How can a binder grip a helical surface where greasy side chains lie among charges of both signs? It has to cover the nonpolar patches while offering the nearby acids and bases suitable partners. That is the problem at this site on an RNA polymerase sigma factor from Gammaproteobacteria, and the binder is a nanobody. Every structure and effect described here is computed, and none has been confirmed by experiment.

Target: MIPEVERDLIRRARSGSLDAFDALMRAHQDRLYRFVLVRGASSADAQDIVQDTFLAAWRYLDGYRERWRFSTWLYTIARRQASGRRMDHAELPESLVDPGDGPDQAASAGQRRENIWPVARKLLPSDWFGVLWLYYAEDRKTGEIARILGRSAAWVKVTLHRSRKRLAELIDAADWLPEEVVSK

Starting nanobody: QVQLQESGGGLVQPGGSLRLSCAASGRLDSRTLMGWFRQAPGKGREFVASIVVGAPRADYTDSVKGRFTISRDNAKNTMYLQMNNLKPEDTATYYCARGTLGLVRRFRGGEGHWGQGTQVTVSS

Predicted starting complex, target first:
Amino acid sequence: MIPEVERDLIRRARSGSLDAFDALMRAHQDRLYRFVLVRGASSADAQDIVQDTFLAAWRYLDGYRERWRFSTWLYTIARRQASGRRMDHAELPESLVDPGDGPDQAASAGQRRENIWPVARKLLPSDWFGVLWLYYAEDRKTGEIARILGRSAAWVKVTLHRSRKRLAELIDAADWLPEEVVSK
Amino acid sequence: QVQLQESGGGLVQPGGSLRLSCAASGRLDSRTLMGWFRQAPGKGREFVASIVVGAPRADYTDSVKGRFTISRDNAKNTMYLQMNNLKPEDTATYYCARGTLGLVRRFRGGEGHWGQGTQVTVSS
Repeated sequence: MIPEVERDLIRRARSGSLDAFDALMRAHQDRLYRFVLVRGASSADAQDIVQDTFLAAWRYLDGYRERWRFSTWLYTIARRQASGRRMDHAELPESLVDPGDGPDQAASAGQRRENIWPVARKLLPSDWFGVLWLYYAEDRKTGEIARILGRSAAWVKVTLHRSRKRLAELIDAADWLPEEVVSK
Repeated sequence: QVQLQESGGGLVQPGGSLRLSCAASGRLDSRTLMGWFRQAPGKGREFVASIVVGAPRADYTDSVKGRFTISRDNAKNTMYLQMNNLKPEDTATYYCARGTLGLVRRFRGGEGHWGQGTQVTVSS
């Protein structure tokens, strides 16, 4: 979405235009849904969290402060909506895990056929995976990630470094894992 | 299954007022989108106003802004449309409609569950 278009939609939605807000929801819903899945929600729970996030966003739109991107604000709401729910850390759907370049671009020549995100999800703590996803899959700065996750910027920087290191170590060790662990 | 029943239509002179009611049977959740459409003779259905059950923010078509007010009584599970300063061009059958926040485009396009309608006639 072009930033000028998004600012106009936000202004119109604040004035009560549900059509403008619907356009905002449609522009953000797929990324928001993927983020909620990354956080460990099942597909059914993720849909509910997205809908509750949009209701809360519509209800409290006057509280959005434009010094943060609108997506950042939505993600903070989604985190709060998810915090009262039990998370099973469901497996990521294959359609989610093809977002283009990410940490797997530093991996071996096999990365084009295999997506590293399911491996990273399985092997890293949830918060570490969340940092990795927001940084590489969504190209977010560490300050935004800190805002989204309710953590300090320093924690995010350290966690990003540790996540990359841990994943690299585990990928090297994966040559000894049974093929069914990494197969299609 | 939600059923919708409109009431409050009638004949009124230009400049007059009417209040339409839409009683819903069954449960409405906070994501429910409720609203009013109207259809003048020989014309298509037109969006008039809507409100989300879980939020106080209302949306109106431009031609009724400042004249019409949509509201809800949660205890009675009833939505109202207060129509002031009525004009002959407001003459139509008014329909209550139900949708959901995630499907606003479909709701605006006339999809969803509709009531039977109530006639509003503004004539000198």

Numbering runs sequentially along each chain rather than following an antibody scheme. The target presents nonpolar L18, M25, F54, L55 and W58, acidic D19, D22, D48, D52 and D62, and basic R26 and R59. The nanobody meets them with its three binding loops, CDR1, CDR2 and CDR3. Each step makes replacements in the template, the best design so far, and is compared with it.

Step 1 is S30E. The binder's S30, in CDR1, only grazes target L55. What does a longer, acidic side chain do here?

Result: The variant outperforms the starting design in silico, and E30 enters the template. It forms a salt bridge with target R59, probably because glutamate has both the reach and the charge that serine lacks.

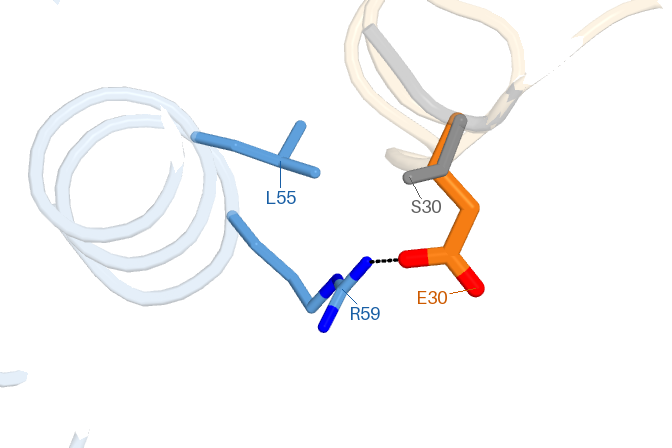
S30E is shown with target L55 and R59, with the old side chain gray, the new one orange and target residues blue. Dashes in these pictures mark polar contacts in a single prediction; a bond that most other predictions lack is treated as absent in the text.

Step 2 is A55V. In CDR2, the binder's A55 rests against target R59. How does the interface respond to two more methyl groups?

Result: The predicted loss is large, and the variant has no reliable placement on the target. A branched side chain may be a poor fit this close to the helix.

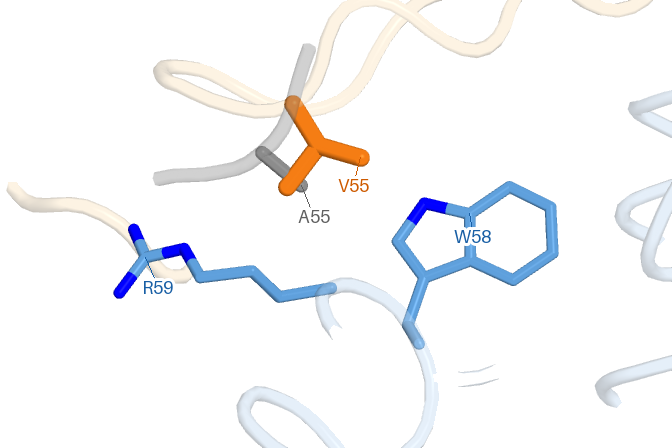
A55V is shown beside target W58 and R59.

Step 3 is G102R+R105Y, both in CDR3. The binder's G102 skims target Q51, while its R105 lies against target R26, positive beside positive. What happens when one position gains an arginine and the other gives one up?

Result: The pair is computed to be strongly unfavorable, leaving the binding geometry uncertain. Arginine at 102 might bring charge too near the nonpolar patch, but the two effects cannot be separated.

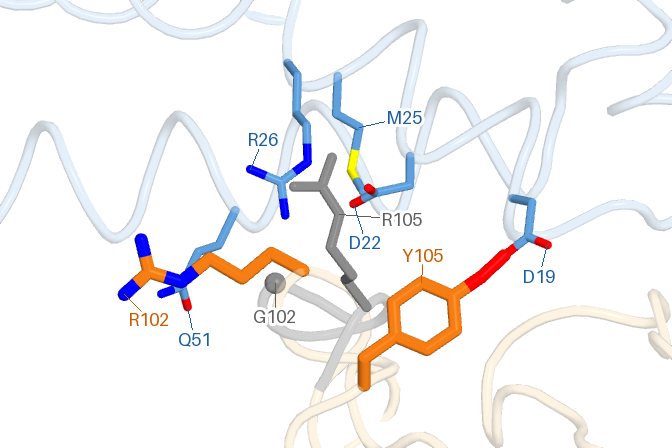
G102R+R105Y is shown with target D19, D22, M25, R26 and Q51.

Step 4 is G54Y+R57E, in CDR2. The binder's G54 hydrogen-bonds through its backbone to target R59. Its R57 bonds to the backbone of target R14 and W58, lies against G16 and W58, and forms a salt bridge with D62. How do a ring and a charge reversal fare?

Result: They underperform badly in silico, with no dependable pose. Glutamate would be expected to repel target D62, and tyrosine may crowd the loop. Either could be responsible.

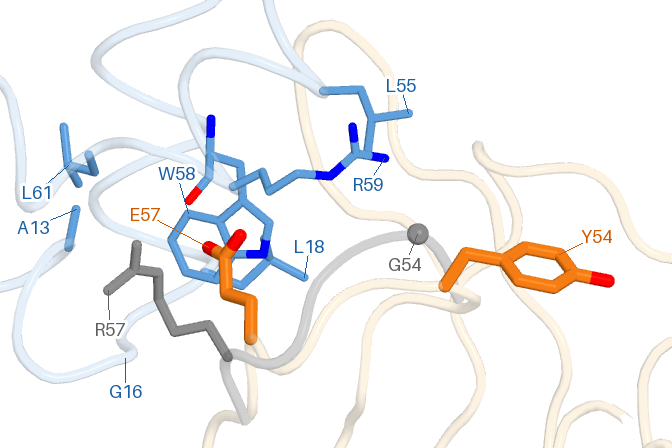
G54Y+R57E is laid onto the template's pose, near target G16, W58 and R59.

Step 5 is L101P. From CDR3, the binder's L101 nestles against target M25, F54 and L55. Can a compact, rigid residue do the same job?

Result: A large predicted loss follows, and the complex is no longer modelled with confidence. Proline probably cannot cover the patch as leucine does, and it also constrains the backbone.

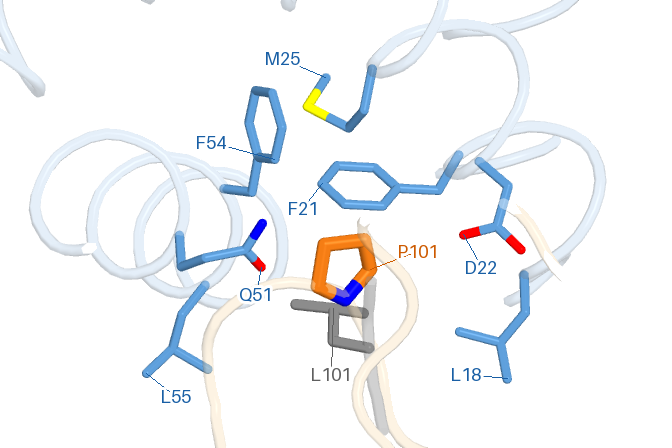
L101P is shown among target L18, M25, F54 and L55.

Step 6 is R105E. The binder's R105 touches the like-charged target R26. What comes of making it negative?

Result: The replacement is computed to be unfavorable, and its pose is unsettled. Target D19 and D22 also border this loop, so an acid may trade one repulsion for another. Arginine may suit the wider neighborhood better than its nearest contact suggests.

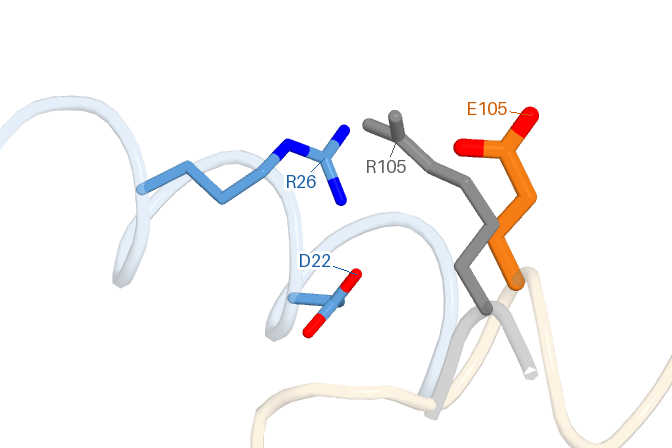
R105E is shown with target D22 and R26.

Step 7 is R57W. The binder's R57 combines contact with target G16 and W58, backbone hydrogen bonds and the D62 salt bridge. Can an indole ring stand in for it?

Result: This variant falls far short of the template in silico and cannot be placed convincingly. Tryptophan offers surface, but it likely cannot reproduce arginine's charge and spread of hydrogen-bond donors.

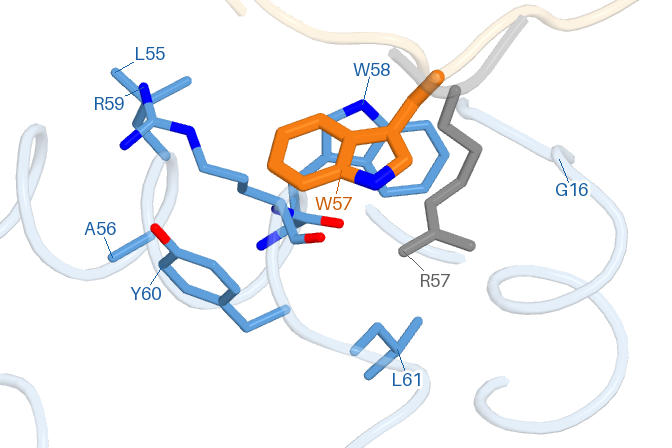
R57W is laid onto the template's pose, near target G16, W58 and R59.

Step 8 is E30L+R31L, in CDR1. The binder's E30 pairs with target R59, and its R31 pairs with D52 while leaning on Q51 and L55. What is the effect of making both nonpolar?

Result: The computed effect is very unfavorable, and no trustworthy pose emerges. Leucine can form neither salt bridge, a plausible cause, though each position's share is unknown.

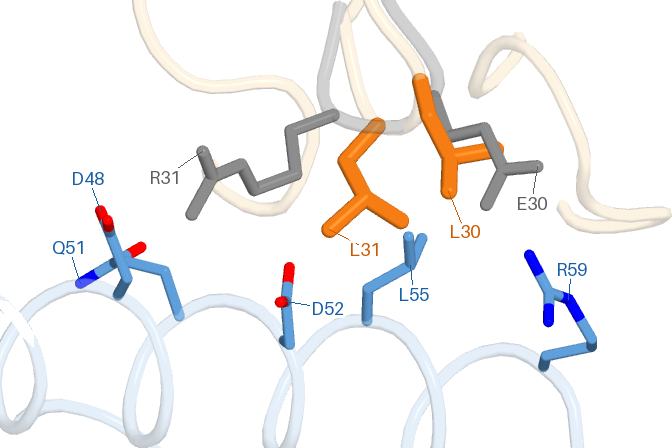
E30L+R31L is laid onto the template's pose, with target D48, Q51, D52, L55 and R59.

Step 9 is R105P. The binder's R105 still sits against target R26. How does a short, uncharged ring compare?

Result: It brings a large predicted loss and an ill-defined complex. Proline may distort CDR3, but since glutamate also loses here, giving up the long, basic side chain could be the shared cause.

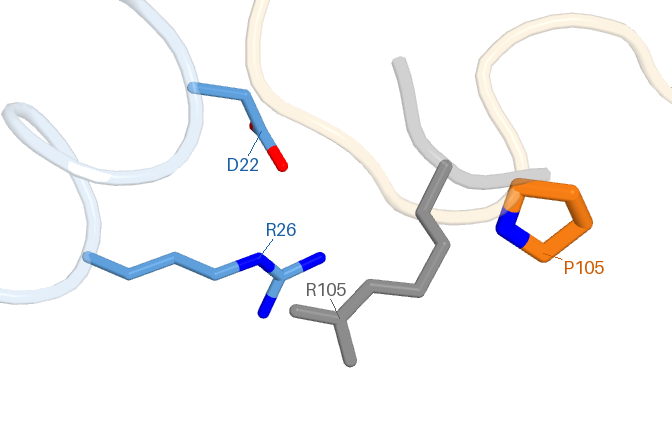
R105P is laid onto the template's pose, beside target D22 and R26.

Step 10 is L33D. The binder's L33, at the end of CDR1, meets target L18. What does a carboxylate make of that contact?

Result: The variant underperforms heavily in silico, without a credible pose. Pressing aspartate against leucine would strip water from a charge and give it no partner in return.

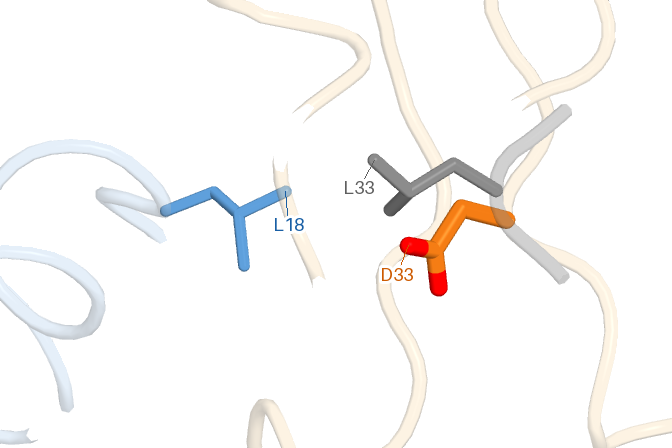
L33D is laid onto the template's pose, next to target L18.

Step 11 is V104P. In CDR3, the binder's V104 sits against target L18 and D22. Is a residue of similar size interchangeable with it?

Result: The swap is computed to be highly unfavorable, and the binder's position becomes doubtful. Proline has no backbone NH and permits few conformations, so loop shape may be the issue.

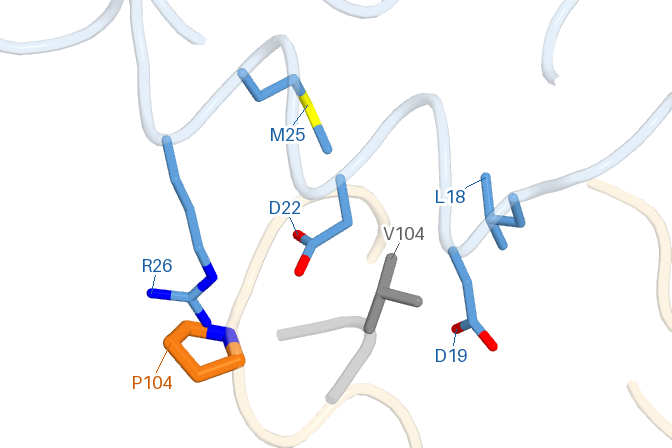
V104P is laid onto the template's pose, near target L18, D19 and D22.

Step 12 is R57F+R105D. The binder's R57 ties into the target backbone and D62, and its R105 neighbors target R26. How do a phenyl ring and a short acid work together?

Result: The predicted loss is again large, with no secure pose. Phenylalanine cannot keep arginine's polar bonds, and aspartate may meet the same difficulty as glutamate at 105. Neither is tested alone.

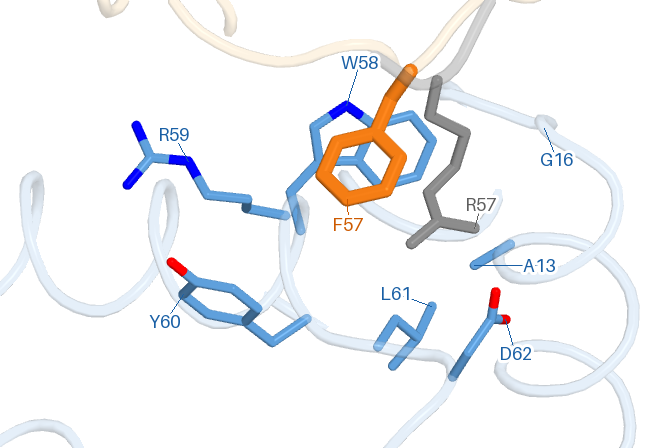
R57F from this pair is laid onto the template's pose, near target G16, W58 and D62.

Step 13 is A58P+G102M. The binder's A58, in CDR2, just brushes target G16, and its G102 hardly reaches target Q51. What do a proline and a long, flexible side chain contribute?

Result: The pair gives a large predicted gain, and both join E30 in the template. M102 lies against target M25, Q51 and F54, while P58 still only brushes G16. Elsewhere, binder R31 gains a hydrogen bond to Q51, A55 contacts W58, and R57 bonds to the A13 backbone. Binder R31 loses its packing against L55, as does R108 against D19. Methionine plausibly fills vacant nonpolar space and proline may steady CDR2, but the credit belongs to the pair.

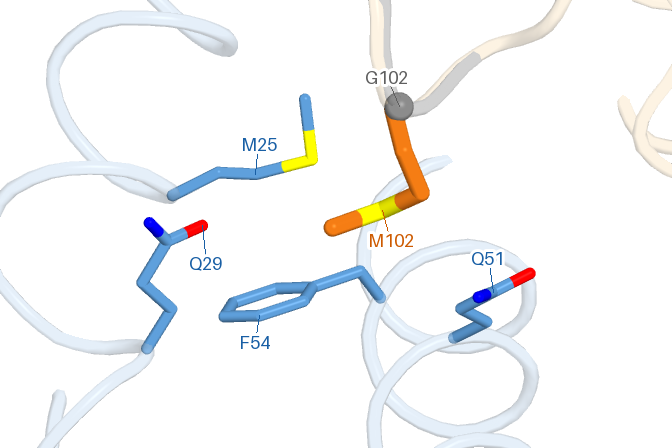
G102M from this pair is shown with target M25, Q29, Q51 and F54.

Step 14 is L33I+A55S. The binder's L33 contacts target L18, and its A55 now rests on both W58 and R59. How much do two conservative replacements matter?

Result: Together they underperform the template by a wide margin in silico. I33 keeps the L18 contact, but S55 only grazes W58. Binder R31 loses a salt bridge with D48 and its packing against Q51, and R57 loses its bond to A13. Weaker packing at 55 may shift the binder, though isoleucine's shape could also contribute.

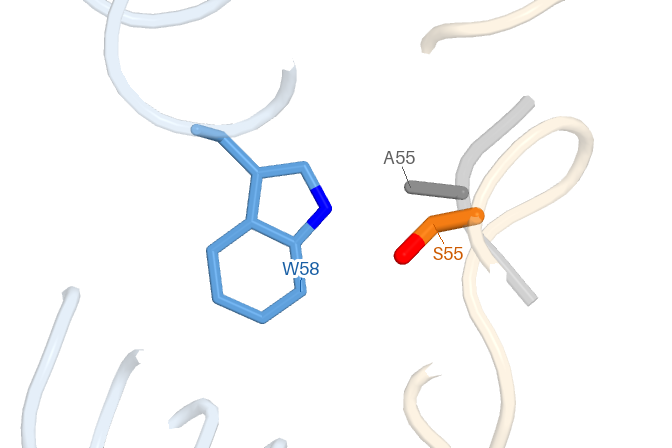
A55S from this pair is shown with target W58, the old binder laid onto the new pose.

Step 15 is G54Q+A55K. The binder's G54 backbone bonds to target R59, and A55 adjoins W58 and R59. What happens with two long, polar side chains?

Result: They are computed to be sharply unfavorable, and the pose is unresolved. Crowding is a possible cause, as is lysine's charge beside target R59.

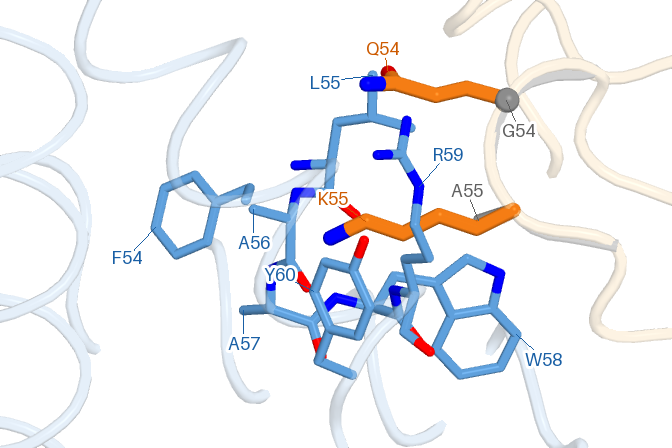
G54Q+A55K is laid onto the template's pose, near target L55, W58 and R59.

Step 16 is R57Y. The binder's R57 bonds to the backbone of target A13, R14 and W58, lies against W58 and pairs with D62. Can a ring bearing a hydroxyl take over?

Result: A large predicted loss results, with no convincing placement. Like the other residues tried here, tyrosine lacks the positive, multi-donor tip that this spot seems to need.

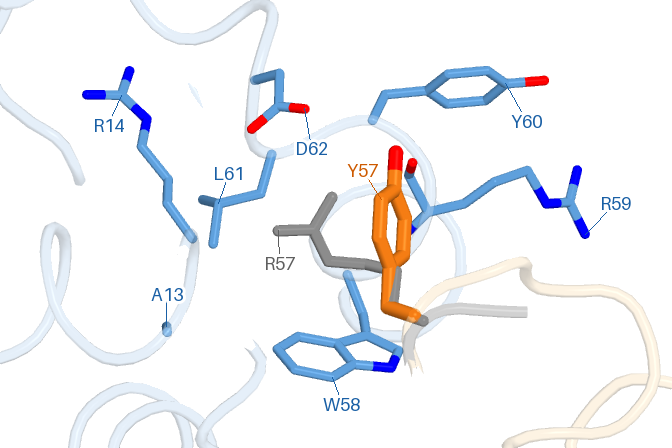
R57Y is laid onto the template's pose, near target A13, R14, W58 and D62.

The best design overall is the template from step 13, carrying S30E+A58P+G102M. It far outperforms the starting nanobody in silico, although its modelled interface is only moderately confident.

Final nanobody: QVQLQESGGGLVQPGGSLRLSCAASGRLDERTLMGWFRQAPGKGREFVASIVVGAPRPDYTDSVKGRFTISRDNAKNTMYLQMNNLKPEDTATYYCARGTLMLVRRFRGGEGHWGQGTQVTVSS

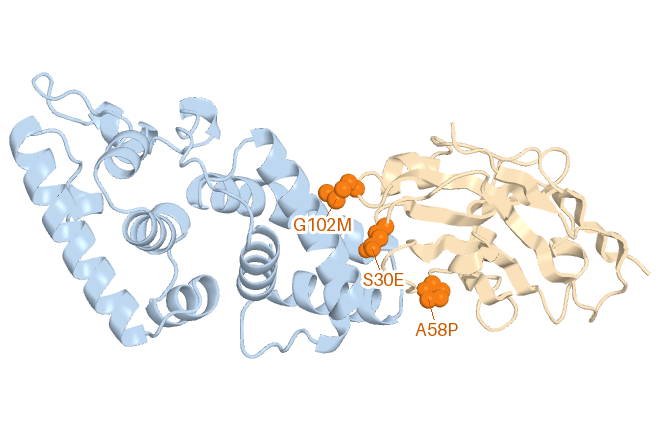
The final complex shows the target in pale blue, the binder in pale orange and the changed side chains as orange spheres.

What does this target want from a binder? The predictions favor a nonpolar center, with binder L101 and M102 covering target M25, F54 and L55, and binder L33 and V104 meeting L18. Around it they favor matched charges: binder E30 for target R59, R31 for D48 and D52, and R57 for D62 and the nearby backbone. Binder R105 is also preferred despite target R26, and in the final model it pairs with D22 while R108 pairs with D19. Beside target W58 and R59, small G54 and A55 fare best, though 54 is only ever changed alongside another position.

The predictions argue against aromatic or acidic residues at binder position 57, acids at 33 or 105, extra bulk at 54 and 55, and stripping the charges from 30 and 31 together. Proline depends on location: it is accommodated at 58, on the rim of the interface, but disfavored at 101, 104 and 105 in CDR3.